# Mutating a minibinder against an HTH cro/C1-type domain

The target was an HTH cro/C1-type domain-containing protein from Alphaproteobacteria.

Target sequence: MTPSQCRAARALVAMSQDRLAEASGVAKRTIASFEKEGRQPYERTIAALRDALESAGVEFIAENGGGAGVRLKNGVE

Starting binder sequence: SLEDQLNYILRKIKEFFSVDKKDKKRKNKIFDEGLKQFNRYLNALDDELEKIEDSKEKEEYDKYIDKIFDELYEIFSEMEKELKQ

The two are predicted to dock like this:
């Protein structure tokens, strides 16, 4: 998960950095540093952020020749 | 308190490096406990920052938090690197 994917995922589900911090257990300052400065989070931190965003209705798309992406899950609105 | 939260984090760091390198299960548990408290501590510091009304004092405290964040972040990064070896 890249900084841009994290920002895009939050936008898709209308989730602030504060809301993501609450949902993931990751400090808001850590999320802000990752998204703004690209400071690489620990593997465990990335997993927590990804899990929270997926639970909120985001699907992360692996690179399959078309580049990595994010979208809303089907039937989640 | 903030002091108690920091002391807990420092204790977990010491515990991590005192456990045998081969005991990955225990080291992972200590890392998880320390990282959770580190996240809570950062949020507690940001909560205190929001209470400061004077823009100059707020900026100085923000820089103080950044120094704490950078120092602890690097230590936990070293701990994670060990767990991946």
């Amino acid at each position: 998960m890249t900084p841009s994917q994290c920002r895009a995922a939050r936008a898709l589900v209308a989730m602030s950095q504060d809301r993501l911090a609450e949902a993931s257990g990751v400090a808001k300052r850590t999320i802000a540093s990752f998204e703004k400065e690209g400071r690489q989070p620990y593997e465990r931190t990335i997993a927590a952020l990804r899990d929270a965003l997926e639970s909120a209705g985001v699907e992360f798309i692996a690179e399959n020749g078309g580049g990595a992406g994010v979208r809303l899950k089907n039937g989640v609105e | 308190s903030l002091e108690d939260q920091l002391n807990y984090i420092l204790r977990k760091i010491k515990e991590f490096f005192s456990v045998d390198k081969k005991d990955k299960k225990r080291k992972n548990k200590i890392f998880d406990e320390g990282l959770k408290q580190f996240n809570r501590y950062l949020n507690a510091l940001d909560d205190e920052l929001e209470k400061i009304e004077d823009s100059k004092e707020k900026e100085e405290y923000d820089k103080y938090i950044d120094k704490i964040f950078d120092e602890l972040y690097e230590i936990f990064s070293e701990m994670e690197k060990e767990l991946k070896q």

All structures and effects on binding described here were predicted by computer, and none was measured.

## 1. F38A

Phe38, on the binder's second helix, only grazed the target's Tyr42. Cutting it back to alanine was predicted to stabilize the complex relative to the starting design, so F38A was carried forward. Ala38 made no lasting contact with the target, and the contacts do not explain the gain. Removing a bulky ring may have let neighboring side chains settle more comfortably.

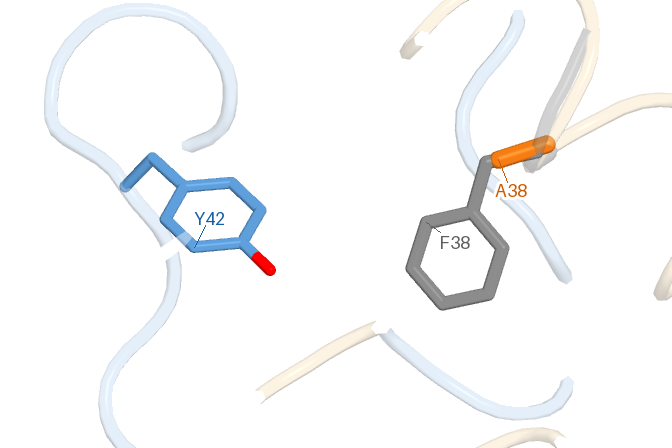
F38A near the target's Tyr42, with the old side chain in gray, the new one in orange and target residues in blue. These views use one predicted model apiece and draw its polar contacts as dashes; the text goes by what most predictions agree on, which may be fewer bonds.

## 2. F69L

On the binder's third helix, Phe69 lay against the target's Arg29, Thr30 and Ser33. With leucine there, predicted binding was weaker than for the best design so far. Leu69 reached only Arg29, and the binder's Leu35 lost its contact with the target's Arg44. Leucine is also hydrophobic, but it probably cannot cover as much of this surface as a flat ring.

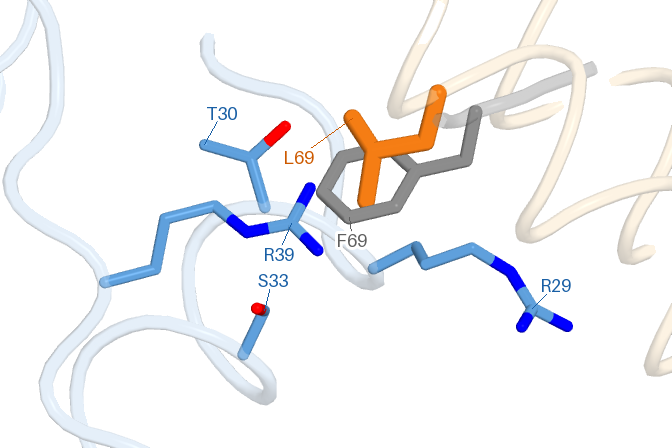
F69L with the target's Arg29, Thr30, Ser33 and Arg39.

## 3. L35Q

Leu35, on the binder's second helix, rested on the target's Tyr42 and Arg44. The change to glutamine was computed to be unfavorable. Gln35 kept only the Tyr42 contact. Elsewhere, the binder's Ser77 met Tyr42 and its Glu80 hydrogen-bonded to the Arg44 backbone, but these did not compensate. A polar amide is likely a poorer partner than leucine for an aromatic ring and the hydrocarbon stem of an arginine.

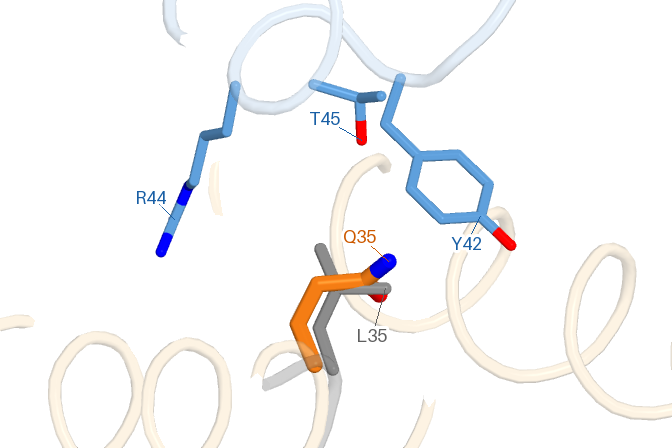
L35Q beside the target's Tyr42, Arg44 and Thr45.

## 4. F31V

One helical turn earlier, the binder's Phe31 also touched the target's Tyr42 and Arg44. The valine mutant underperformed in silico. Val31 contacted Arg44 alone. That arginine switched its salt bridge from the binder's Asp32 to Glu80, which gave up a hydrogen bond to the backbone of the target's Glu43. Valine's short reach and modest helix-forming tendency may both have contributed.

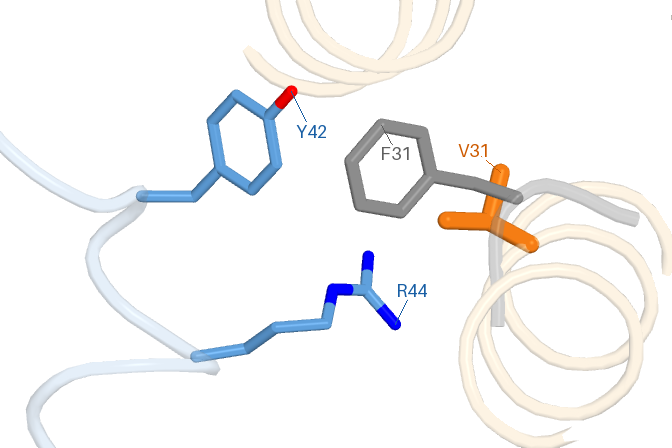
F31V next to the target's Tyr42 and Arg44.

## 5. D62G and Y73F

This mutant altered two residues on the binder's third helix. Asp62 formed a salt bridge with the target's Arg29. Tyr73 lay against the target's Arg39 and Tyr42, with a hydrogen bond to the Gln40 backbone and a backbone hydrogen bond to Tyr42. Together, the mutations were predicted to destabilize the complex.

Gly62 hardly reached Arg29, while Phe73, lacking the hydroxyl, lost the bond to Gln40 but kept its other contacts. Either lost interaction could have mattered, as could glycine's tendency to loosen a helix, and the pair does not separate them.

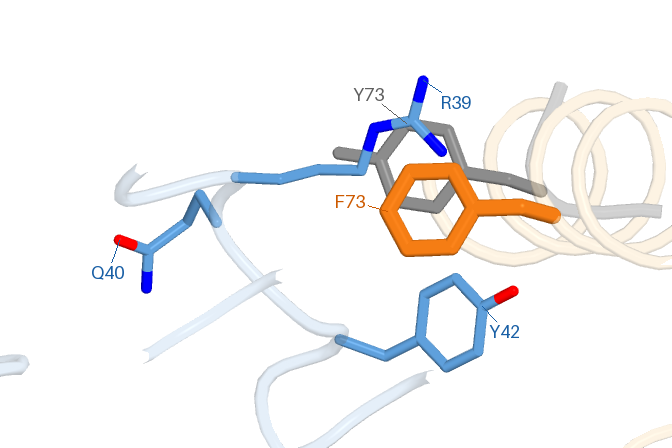
Y73F among the target's Arg39, Gln40 and Tyr42.

## 6. F31I and D66Q

Isoleucine replaced the binder's Phe31, which touched the target's Tyr42 and Arg44, and glutamine replaced Asp66, a third-helix salt-bridge partner of the target's Arg29. Predicted binding was essentially unchanged, and neither mutation was kept.

Gln66 still held Arg29 through a hydrogen bond. Ile31 touched only Arg44, and the binder's Glu80 again traded its bond to the target's Glu43 backbone for a salt bridge with Arg44. Since isoleucine also lost Tyr42, that loss alone may not explain the valine result, although D66Q could have masked a cost here.

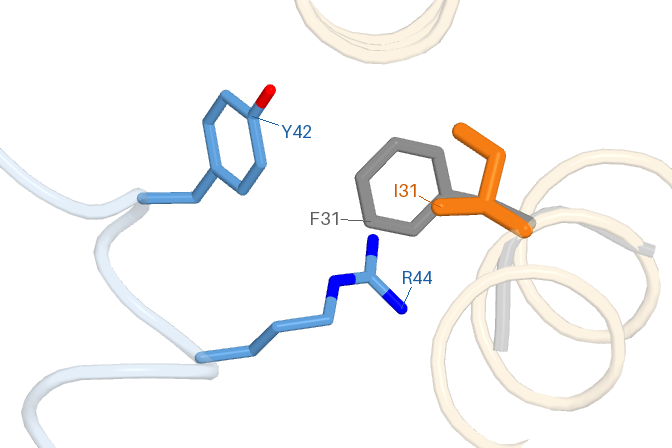
F31I with the target's Tyr42 and Arg44.

## 7. D46N

From the binder's second helix, Asp46 made another salt bridge to the target's Arg29. Asparagine, its uncharged counterpart, was computed to be about neutral and was not adopted. Asn46 hydrogen-bonded to the same arginine. With the binder's Asp62 and Asp66 still supplying negative charge, a polar contact was apparently enough.

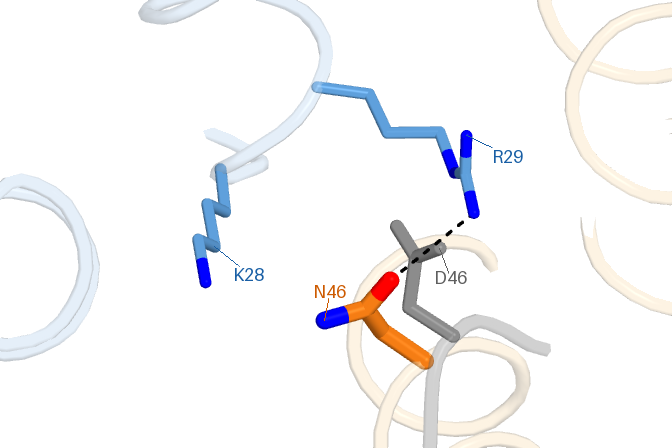
D46N near the target's Lys28 and Arg29.

## 8. N43L and D70G

Asn43, on the binder's second helix, touched the target's Ala27 and hydrogen-bonded to the Lys28 backbone. Asp70, on the third helix, formed a salt bridge with the target's Arg39. Changing them to leucine and glycine made predicted binding far weaker.

The binder could no longer be placed reliably on the target, so no new contacts could be assigned. Removing polar anchors from both helices while putting glycine into one is a plausible cause, but this mutant alone cannot apportion the loss.

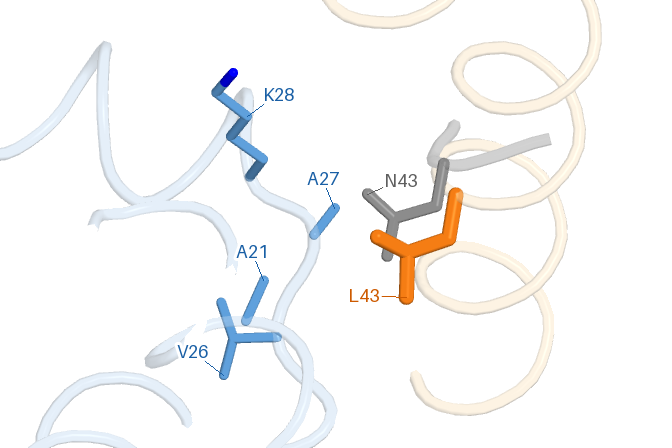
N43L with the target's Ala21, Val26, Ala27 and Lys28.

## 9. N39Y

Asn39, on the binder's second helix, faced a target loop, touching Val26 and Ala27 and hydrogen-bonding to the backbone of Gly25 and Ala27. Tyrosine was predicted to stabilize the complex greatly, and N39Y joined F38A in the best design so far.

Tyr39 gave up those backbone bonds but spread across the target's Gly25, Val26, Ala27, Thr30 and Thr45, and hydrogen-bonded to Thr45. The ring probably filled space between the loop and nearby helices that asparagine had left open, while its hydroxyl found a polar partner.

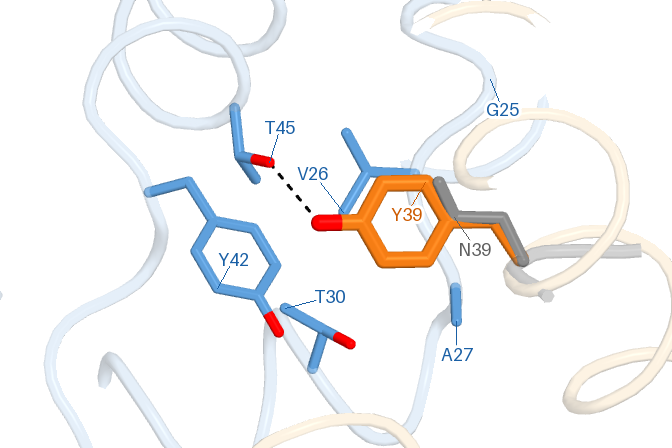
N39Y among the target's Gly25, Val26, Ala27, Thr30, Tyr42 and Thr45.

## 10. L35Q

Glutamine again replaced the binder's Leu35, which still rested on the target's Tyr42 and Arg44, now with Tyr39 present. This mutant underperformed in silico by a wide margin. As before, Gln35 retained Tyr42 and lost Arg44. A penalty in both backgrounds suggests that this position needs nonpolar packing, though the contacts do not show why it was larger here.

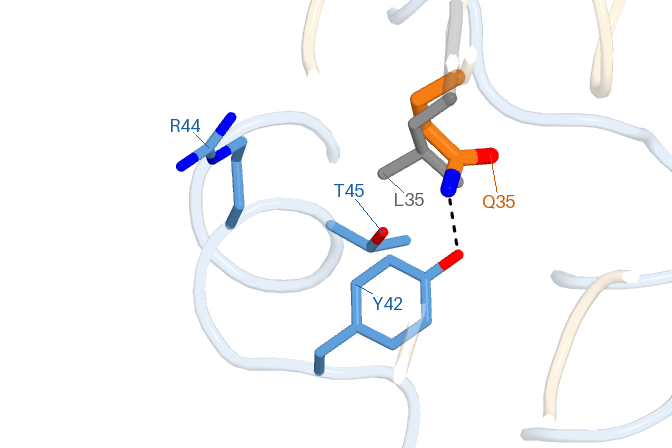
L35Q with the target's Tyr42, Arg44 and Thr45.

## 11. D62W

The binder's Asp62, paired with the target's Arg29, became tryptophan. The mutation was computed to be unfavorable. Trp62 only brushed the arginine. An indole ring can stack against arginine, but here it seems to have offered little in exchange for the salt bridge.

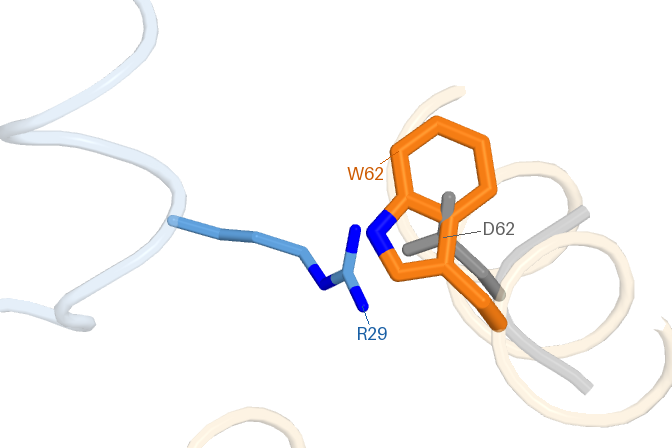
D62W beside the target's Arg29.

## 12. F31R and Y39E

Two aromatic binder residues became charged: Phe31, which now touched only the target's Arg44, and Tyr39, which covered the target's Gly25 to Ala27 loop, Thr30 and Thr45. The pair was predicted to destabilize the complex severely.

Arg31 had no steady partner, perhaps because Arg44 repelled it. Glu39 touched Val26 and Ala27 and hydrogen-bonded to Thr30 and the Ala27 backbone, but lost Gly25 and Thr45. Hydrogen bonds from the binder's Asn28 to Arg44 and from its Glu80 to the target's Glu43 backbone also disappeared. Lost packing at either position could have contributed.

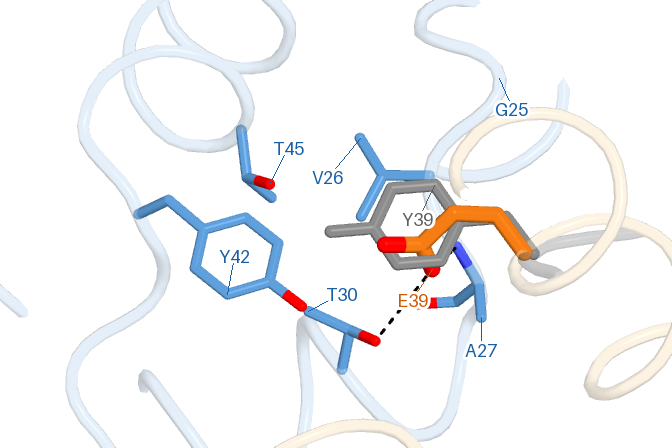
Y39E with the target's Gly25, Val26, Ala27, Thr30, Tyr42 and Thr45.

## 13. F31L

Leucine next took the place of the binder's Phe31 against the target's Arg44. Predicted binding weakened, although Leu31 still touched that arginine. The binder's Asp32 stopped packing against Arg44, its Glu80 shifted from the target's Glu43 backbone to Arg44, and its Asp46 gained contact with the target's Lys28. A flat ring may suit the arginine better than a branched chain, though the neutral mutant containing F31I cautions against calling the ring essential.

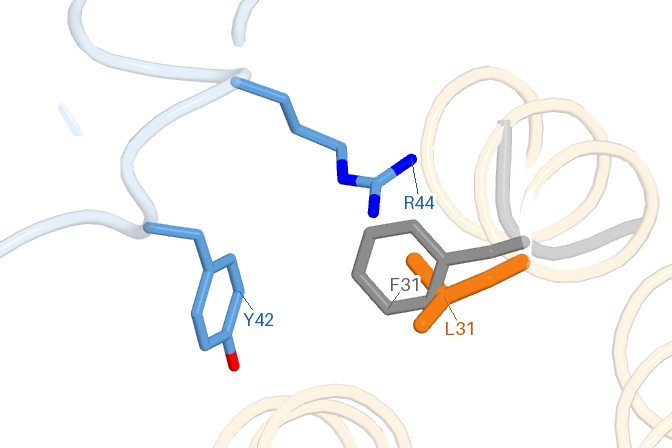
F31L near the target's Tyr42 and Arg44.

## 14. N43L

The binder's Asn43, which touched the target's Ala27 and bonded to the Lys28 backbone, was now changed to leucine on its own. This mutant underperformed the best design so far in silico. Leu43 kept the Ala27 contact, but its side chain could not form the hydrogen bond, which likely explains the cost. The larger loss in mutant 8 hints that D70G also hurt, although that mutant lacked Tyr39.

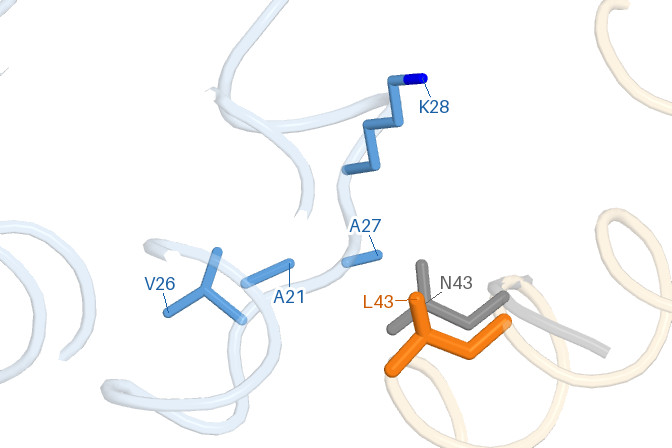
N43L beside the target's Ala21, Val26, Ala27 and Lys28.

## 15. D46E and E80D

One binder acid was lengthened and another shortened. Asp46 paired with the target's Arg29. Glu80, on the third helix, touched the target's Tyr42 and bonded to the Glu43 backbone, close to that residue's own negative charge. Predicted binding was stronger, and both mutations were carried forward.

Glu46 preserved the salt bridge, while Asp80 stayed on Tyr42 and withdrew from Glu43. New hydrogen bonds involving backbone atoms linked the binder's Asn43, Asp62 and Ser77 to the target's Val26, Arg29 and Tyr42, respectively, and the binder's Lys84 lost its salt bridge to Glu43. Less charge repulsion, a better reach to Arg29, or both may have helped, but neither mutation was tested alone.

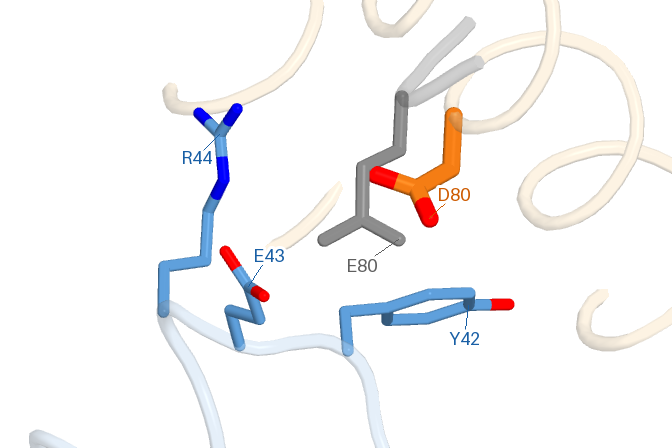
E80D with the target's Tyr42, Glu43 and Arg44.

## 16. F69Y

This mutation added a hydroxyl to the binder's Phe69, which lay across the target's Arg29, Thr30, Ser33 and Arg39. Predicted binding stayed about level, so phenylalanine was retained. Tyr69 touched the same residues. Together with F69L, this suggests that the ring did the work and the hydroxyl added little.

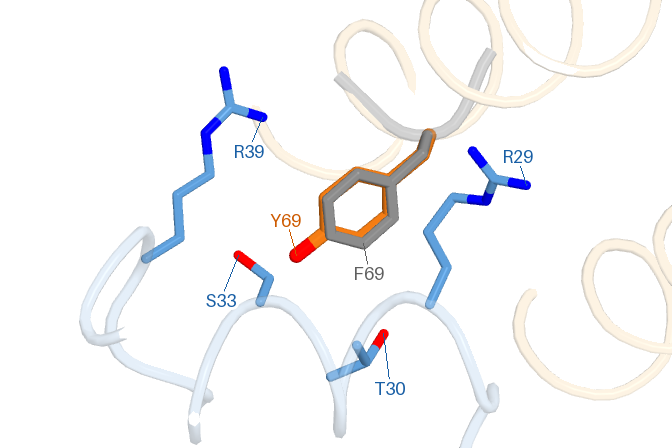
F69Y against the target's Arg29, Thr30, Ser33 and Arg39.

## The final design and what the target wants

The overall best was mutant 15, carrying F38A, N39Y, D46E and E80D. Its predicted binding was far stronger than that of the starting design, and its interface was modelled with confidence.

Final binder sequence: SLEDQLNYILRKIKEFFSVDKKDKKRKNKIFDEGLKQAYRYLNALEDELEKIEDSKEKEEYDKYIDKIFDELYEIFSEMDKELKQ

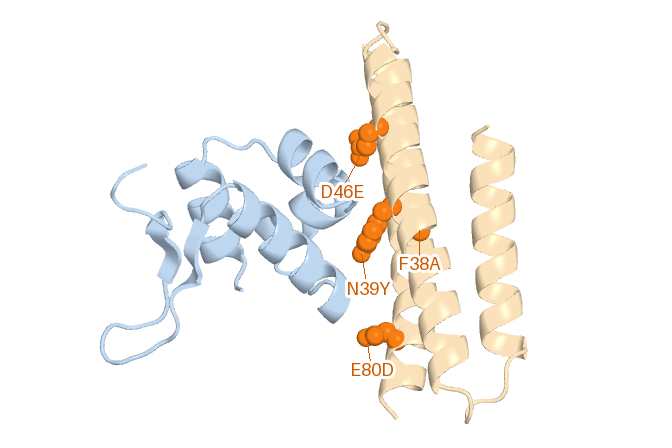
The final complex, with the target in pale blue, the binder in pale orange and side chains that differ from the start as orange spheres.

The predictions favor a binder whose second and third helices present broad hydrophobic side chains. The clearest gain came from tyrosine at binder position 39, spanning the target's Gly25 to Ala27 loop and bonding to Thr45. They also favor leucine at 35 and a large hydrophobic residue such as phenylalanine at 31, both against the target's Tyr42 and Arg44. Position 69 suits an aromatic ring, while at 38 alanine is preferred to phenylalanine.

Among polar contacts, the predictions favor asparagine at binder position 43 for the target's backbone, and acids at 46, 62 and 66 around the target's Arg29. An amide was tolerated at 46, and at 66 alongside F31I, while Glu46 and Asp80 were favored as a pair. The binder's Asp70 and Tyr73 seem worth keeping beside the target's Arg39, though each was changed only in a double mutant. The predictions argue against shrinking the ring at 69, making 35 polar, charging 31 and 39 together, or replacing the polar groups at 43 and 62 with hydrophobic bulk.